Scientist: The target is a DUF982 domain-containing protein from Afipia: MPWNSRFIKPIVPAKGRPIATLKDALDYISALPPSEQSAITQEIADAVEMAARGSGPLRPTEACMVRLVHGPIAIADEAPAEQPVTVRRGRPS

The starting nanobody, numbered sequentially along its chain, is: QVQLQESGGGLVQAGGSLRLSCAASGRISDLTLMGWFRKAPGKEREFVAAIFILIGITYYADSVKGRFAFSRDNAKNTVYLQMNSLKPEDTAVYYCVAREPAGSLWFRPDGINYWGQGTQVTVSS

Co-folded model of the target and the binder:
Amino acid sequence: MPWNSRFIKPIVPAKGRPIATLKDALDYISALPPSEQSAITQEIADAVEMAARGSGPLRPTEACMVRLVHGPIAIADEAPAEQPVTVRRGRPS
Amino acid sequence: QVQLQESGGGLVQAGGSLRLSCAASGRISDLTLMGWFRKAPGKEREFVAAIFILIGITYYADSVKGRFAFSRDNAKNTVYLQMNSLKPEDTAVYYCVAREPAGSLWFRPDGINYWGQGTQVTVSS
């Protein structure tokens, strides 16, 4: 699927533009401050990239984005390990 | 350090089934993905199936969708690949794989941190 693939309904964050496409989703995750980055935001970014490449499911990825934007991700509060991990971004091909 | 131990490979006739297993041990709390790649003669390593551990999404290569089923036993840190309707083109060494966060975001060999030793699957016509 191309990066312009659309969610069923745009995800509207408290601040910033609506997240309507896979590209918007990756842009949102990439713009999160380092204090909000975690292993789970990286898995979601990976899932977004896989969906954009046509190799992953769009609907489960959309559900993860909804939970990221509108609710706490249960694993985001795990005890700290060594984790200064920057979210890696794919680029639209 | 993570160790991956595969089992379950073998010889099977086309149309048959096999179930691969992979047990993970060591510092497994940092893993974000477990899955399977394969290497066929004369071909590059290719992605087969994987799961993101924290968000639970499972992925399959197009060539195996509908025929292979990935599952996980969290209590034993073990993943399985049930391979049904096997074809001669599925003949390969199958590798259990795992990755930590900080790697490549794509399912490519260079985005994998840990590789098992591989188990041979041979599908005769």
């Amino acid at each position: 699927m191309p990066w312009n693939s659309r969610f069923i309904k745009p995800i509207v964050p408290a601040k910033g533009r609506p997240i309507a496409t896979l590209k918007d989703a990756l842009d949102y995750i990439s713009a999160l401050p380092p204090s909000e980055q975690s292993a789970i935001t990286q898995e979601i970014a990976d899932a977004v990239e896989m969906a954009a490449r046509g190799s992953g499911p769009l609907r489960p990825t959309e559900a993860c984005m909804v939970r990221l934007v509108h609710g706490p991700i249960a694993i985001a509060d795990e005890a700290p390990a060594e984790q200064p991990v920057t979210v890696r971004r794919g680029r639209p091909s | 350090q993570v160790q991956l131990q595969e089992s379950g490979g073998g010889l099977v006739q086309a149309g048959g089934s096999l179930r691969l297993s992979c047990a993970a041990s060591g510092r497994i709390s940092d893993l974000t993905l477990m899955g399977w790649f394969r290497k066929a003669p004369g071909k590059e390593r290719e992605f087969v199936a994987a799961i993101f551990i924290l968000i639970g999404i499972t992925y399959y290569a197009d060539s195996v969708k509908g025929r292979f089923a990935f599952s996980r036993d969290n209590a034993k840190n073990t993943v399985y690949l049930q391979m049904n309707s096997l074809k001669p083109e599925d003949t390969a060494v199958y590798y259990c794989v795992a990755r930590e966060p900080a790697g490549s975001l794509w399912f490519r060999p260079d985005g994998i941190n840990y590789w098992g030793q591989g188990t041979q699957v041979t599908v005769s016509s």

Colleague: All structures and effects on binding here are computed predictions, not laboratory measurements.

Scientist: What does F52->M + R99->D do to the binder?

Colleague: It is expected to hurt badly, so the starting design remains the baseline. F52 in CDR2 rests against target E43, D46 and A47, while R99 in CDR3 forms a salt bridge with D46. The mutant cannot be placed reliably. Aspartate may repel D46, but the two substitutions' effects cannot be separated.

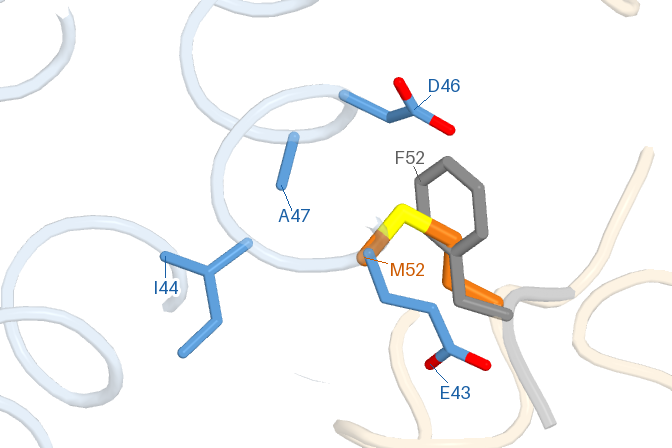
F52->M near target E43, D46 and A47, with the old side chain gray, the new one orange and target residues blue. In every panel, a dashed line is a polar contact in that particular model; only those that persist from model to model count as bonds in the text.

Scientist: And R99->H alone?

Colleague: Predicted binding is about the same. The binder shifts and histidine makes no lasting contact, which suggests that the salt bridge to target D46 is dispensable. A tie leaves the baseline as it is.

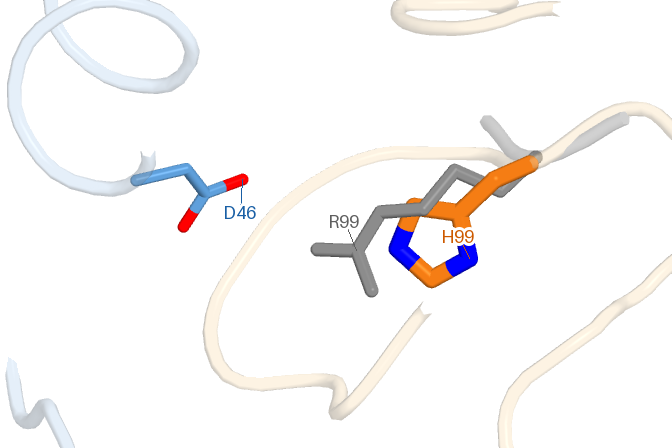
R99->H beside target D46.

Scientist: What about S104->W in CDR3?

Colleague: It comes out level in the prediction. Serine has no stable contact, whereas tryptophan reaches target L26, A45, E49 and R89. Covering more surface is evidently not enough here.

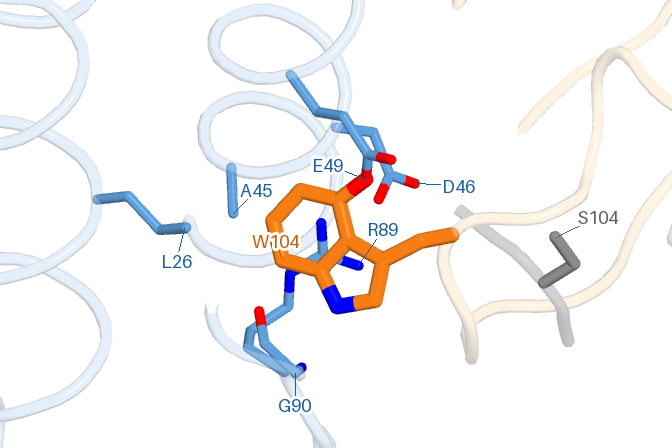
S104->W with target L26, A45, E49 and R89.

Scientist: How does R99->Y + R108->Q fare?

Colleague: This mutant is less likely to bind, by the model. It removes the positive charge of binder R108 near target R53, but also the salt bridge to target D46, and no dependable binding arrangement emerges. Since histidine is tolerated at 99, the lost bridge alone seems an insufficient explanation.

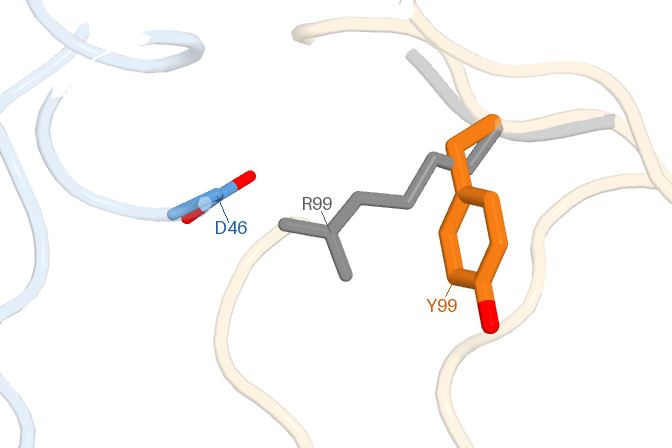
R99->Y beside target D46.

Scientist: What happens with F107->M in CDR3?

Colleague: It is expected to make little difference. The binder repositions, and methionine lies against target M50 as phenylalanine does, so the aromatic ring appears optional.

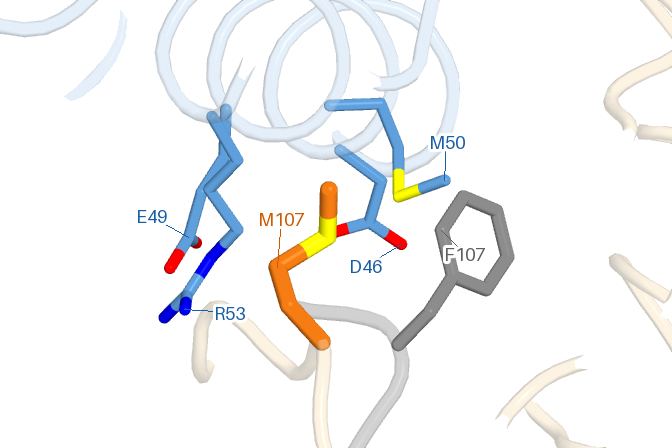
F107->M near target D46, E49, M50 and R53.

Scientist: And F107->Y?

Colleague: That also ties in the prediction. Tyrosine keeps the contact with target M50 despite a shift, suggesting that several bulky side chains can serve. F107 stays.

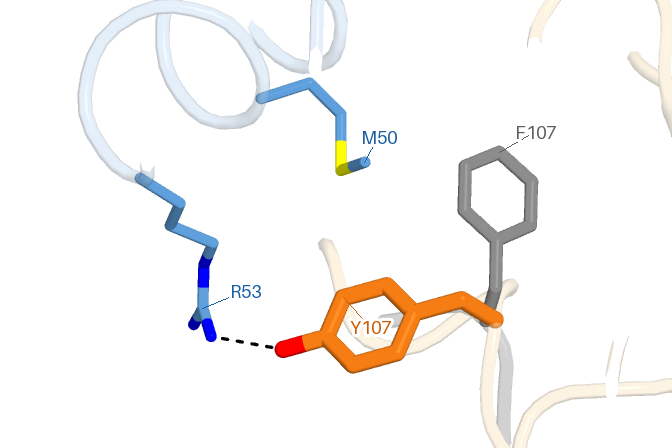
F107->Y with target M50 and R53.

Scientist: What does T32->N in CDR1 do?

Colleague: It is expected to help, and becomes the baseline. Both threonine and asparagine sit against target E43, but the binder moves, and its I57 gains a contact with target C64. The benefit may come from that altered seating.

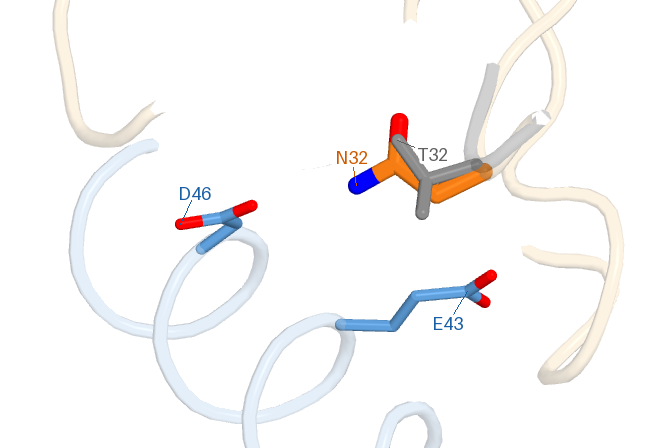
T32->N near target E43 and D46.

Scientist: On that baseline, what about I57->Y + F107->S?

Colleague: The pair comes out far behind in the prediction. I57 in CDR2 nestles against target P57, P60 and C64, and binder F107 against target M50 and S55. The mutant has no convincing placement. Tyrosine may crowd the first patch and serine may leave the second uncovered, though neither substitution is isolated.

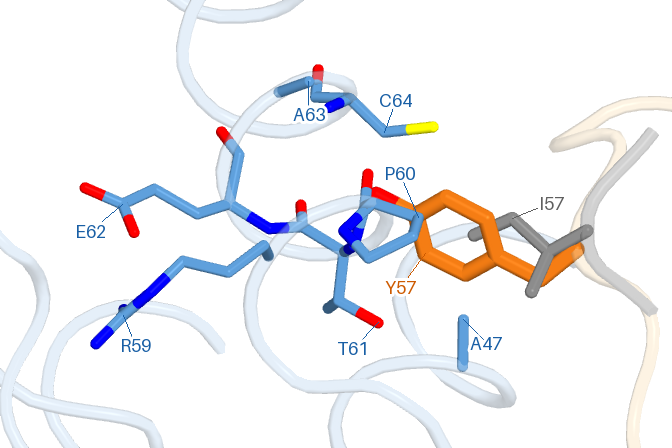
I57->Y near target P60, T61 and C64.

Scientist: How about W106->R in CDR3?

Colleague: By the model, it is about as likely to bind, and is not kept. Tryptophan's contact with target M50 gives way to an arginine near target R53, and the binder shifts. Both changes in contact look unfavorable, so they do not explain the tie.

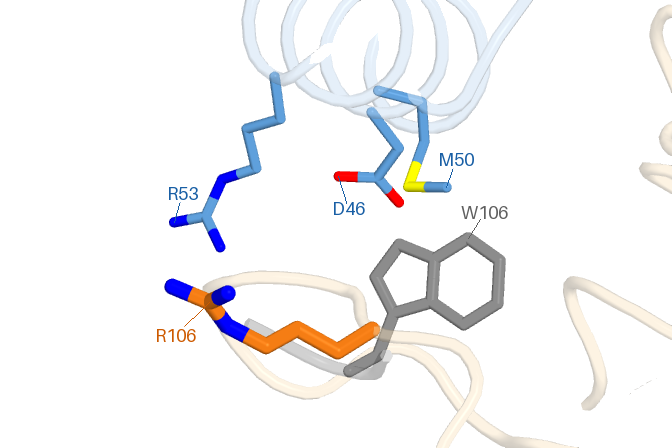
W106->R with target D46, M50 and R53.

Scientist: What comes of F52->R?

Colleague: This mutant comes out ahead in the prediction and is the new baseline. Arginine keeps phenylalanine's contacts with target D46 and A47 and forms a salt bridge with E43. As the binder resettles, its N32 gains a hydrogen bond to E43. Binder L54 and I55 lose their backbone hydrogen bonds to that glutamate, and L54 leaves target I40. Matching the acidic surface with a positive charge plausibly outweighs those losses.

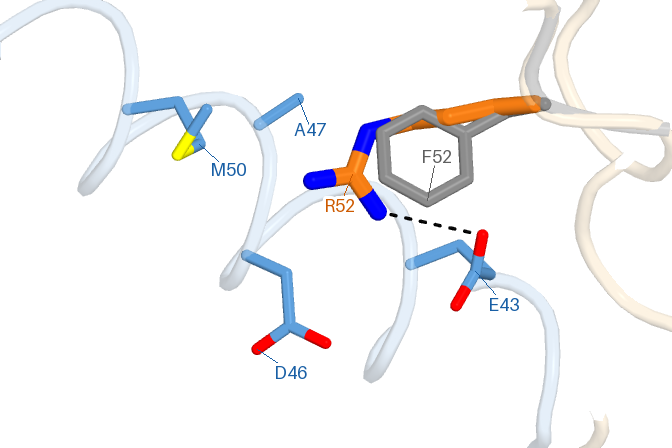
F52->R among target E43, D46, A47 and M50.

Scientist: And N32->D?

Colleague: It is expected to hurt greatly. The hydrogen bond to target E43 disappears, with aspartate only grazing it, and binder R52 loses its close fit against target D46 and A47. The two side chains are similar in size, which points to repulsion between negative charges.

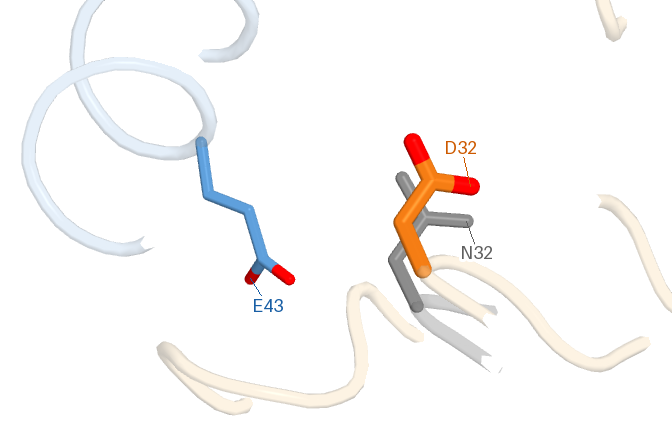
N32->D beside target E43.

Scientist: What about I55->N in CDR2?

Colleague: The model makes this mutant far less likely to bind. Isoleucine fits against target E43, I44 and C64, while with asparagine the binder finds no reliable position. A polar amide probably suits the nonpolar I44 and C64 poorly.

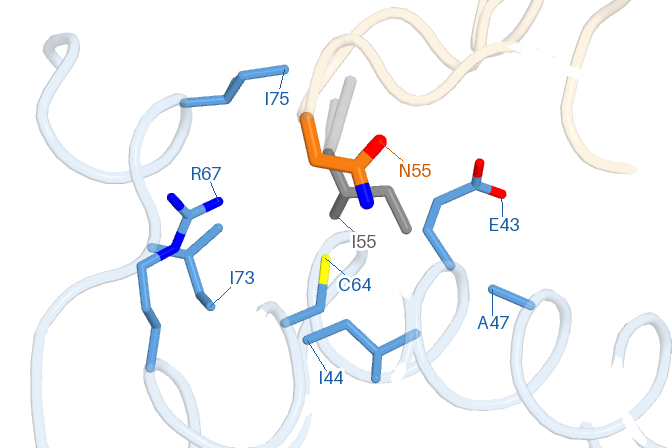
I55->N near target E43, I44 and C64.

Scientist: How does S29->A in CDR1 do?

Colleague: No real change in binding is expected. The binder shifts, but neither residue holds a contact with the target, so the hydroxyl seems unimportant.

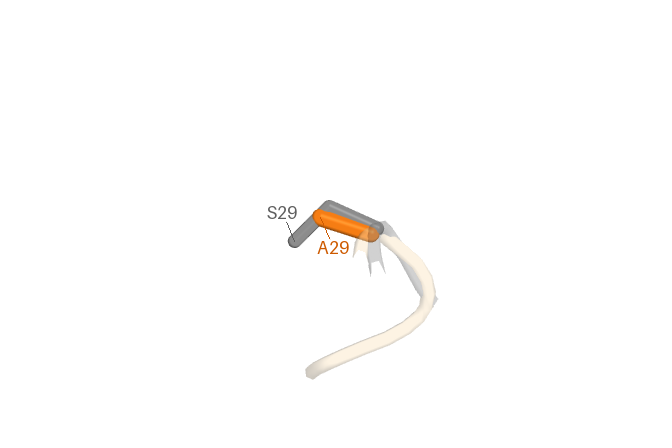
S29->A, with no target residue near enough to draw.

Scientist: And L54->F in CDR2?

Colleague: It falls far behind in the prediction. Both residues touch target A39 and E43, so the contacts alone do not explain it. The binder does move, perhaps because the larger, rigid ring fits awkwardly against the helix.

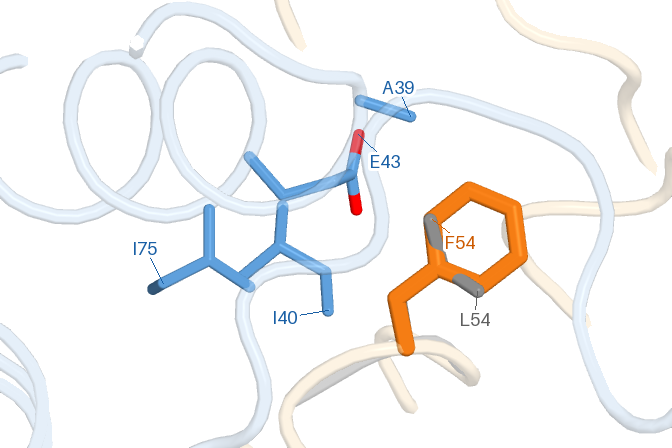
L54->F with target A39, I40, E43 and I75.

Scientist: What does R52->E do?

Colleague: It is expected to hurt severely. The arginine that pairs with target E43 and lies along D46 and A47 is gone, and the model cannot settle on a complex. Glutamate would face two acidic residues, making repulsion the likely cause.

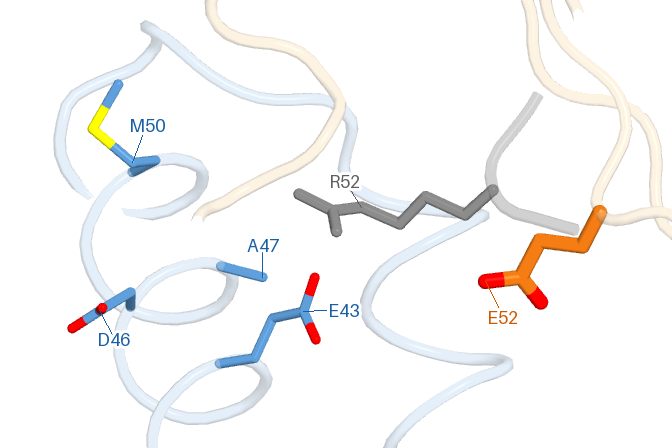
R52->E among target E43, D46, A47 and M50.

Scientist: What about E100->R + W106->R, both in CDR3?

Colleague: Together they make binding more likely, by the model, and both enter the baseline. Position 100 has no stable target contact before or after, and 106 again trades target M50 for a place near R53. The gains lie elsewhere as the binder shifts: its R52 adds a salt bridge to target D46, and its L105 makes a backbone hydrogen bond to D46 and meets target M50. A more positive loop may suit this acidic region. W106->R alone is neutral, but on an earlier baseline, so E100->R cannot take sole credit.

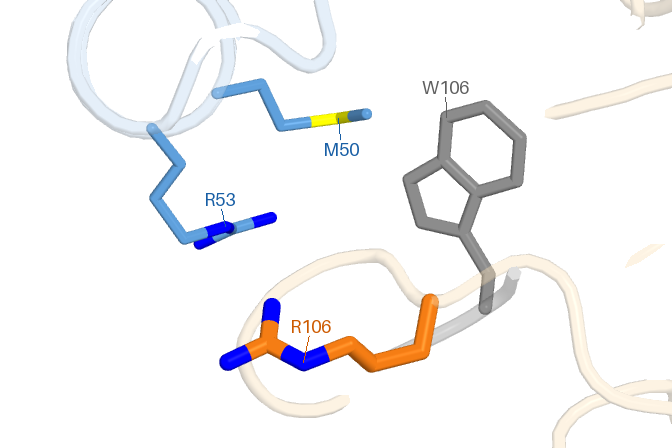
W106->R beside target M50 and R53.

Scientist: How does T58->I in CDR2 fare?

Colleague: It draws level in the prediction and is not retained. Although the binder moves, either side chain merely brushes target P57, probably leaving a greasier residue little to gain.

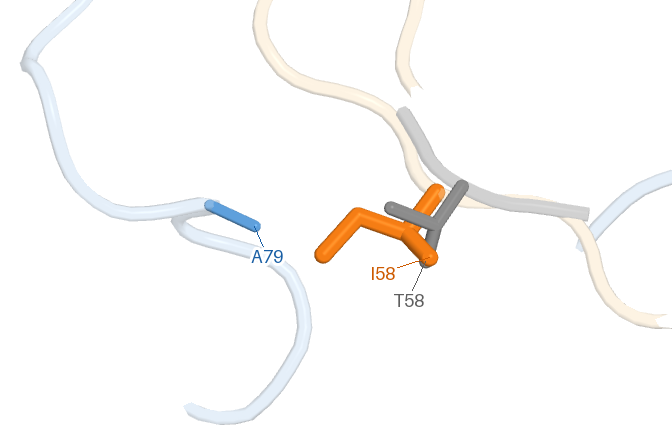
T58->I with target A79.

Scientist: And P109->A in CDR3?

Colleague: That substitution is expected to hurt. Neither residue consistently touches the target, yet the binder shifts, and target D46 loses both its salt bridge with binder R52 and its hydrogen bond with the binder's L105 backbone. Proline's rigidity may hold the loop in a useful shape.

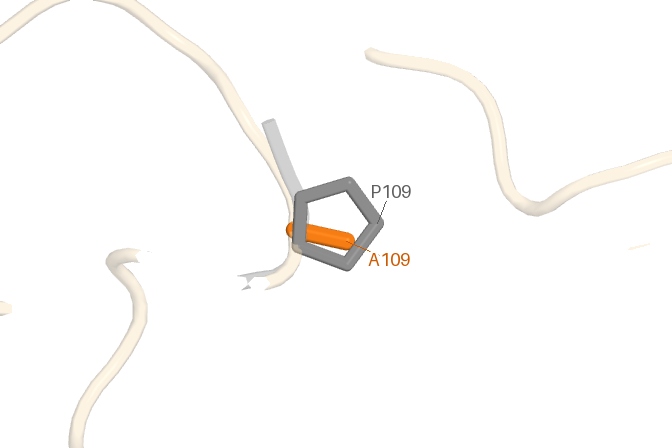
P109->A, with no target residue close enough to show.

Scientist: What happens with I53->L in CDR2?

Colleague: Predicted binding hardly changes, so I53 stays. Isoleucine has no lasting contact, and after a shift leucine only skims target I75, apparently too lightly to matter.

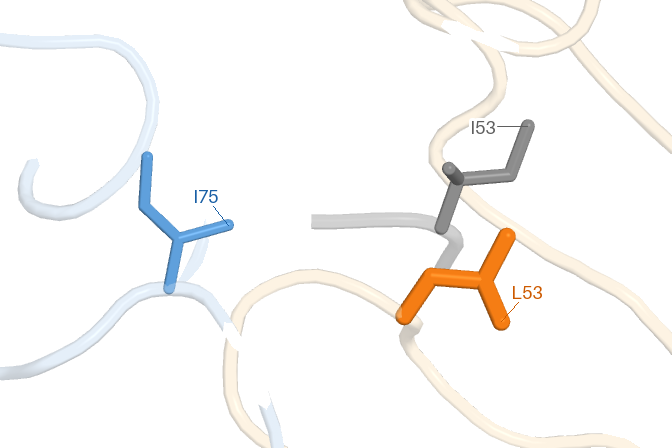
I53->L beside target I75.

Scientist: Which design is best overall?

Colleague: The one carrying T32->N + F52->R + E100->R + W106->R comes out far ahead of the start in the prediction, with a confidently modelled interface. Its sequence is: QVQLQESGGGLVQAGGSLRLSCAASGRISDLNLMGWFRKAPGKEREFVAAIRILIGITYYADSVKGRFAFSRDNAKNTVYLQMNSLKPEDTAVYYCVARRPAGSLRFRPDGINYWGQGTQVTVSS

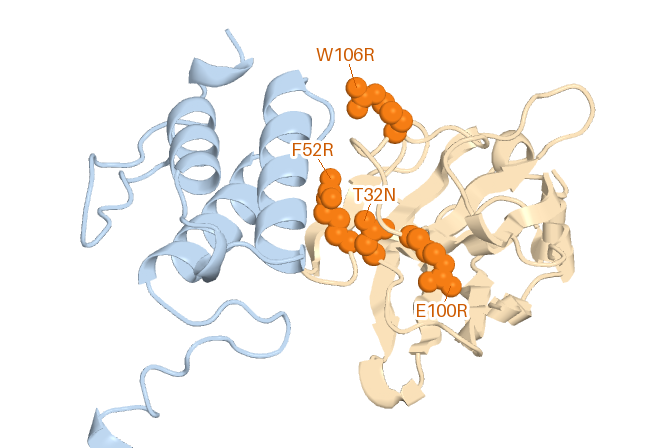
The whole final complex, with the target pale blue, the binder pale orange and side chains that differ from the start as orange spheres.

Scientist: So what does this target want from a binder?

Colleague: The predictions favor positive charge and hydrogen bonding along the target's acidic helix. Arginine at binder position 52 pairs with target E43 and D46, and a neutral amide at 32 bonds to E43. In CDR3, S104 hydrogen-bonds to target D46 and E49, and the L105 backbone to target D46 and R53. Binder P109 and the combined arginines at 100 and 106 appear to support this arrangement indirectly.

They also favor well-fitted hydrophobic side chains in CDR2: leucine at 54 against target A39 and E43, isoleucine at 55 against target I44 and C64, and probably isoleucine at 57 against target P57, P60, T61 and C64. Binder Y59 and F107 cover target M50, with methionine or tyrosine tolerated at 107.

The predictions argue against acidic residues at binder positions 32 and 52, a polar residue at 55, a larger ring at 54, and giving up the proline at 109.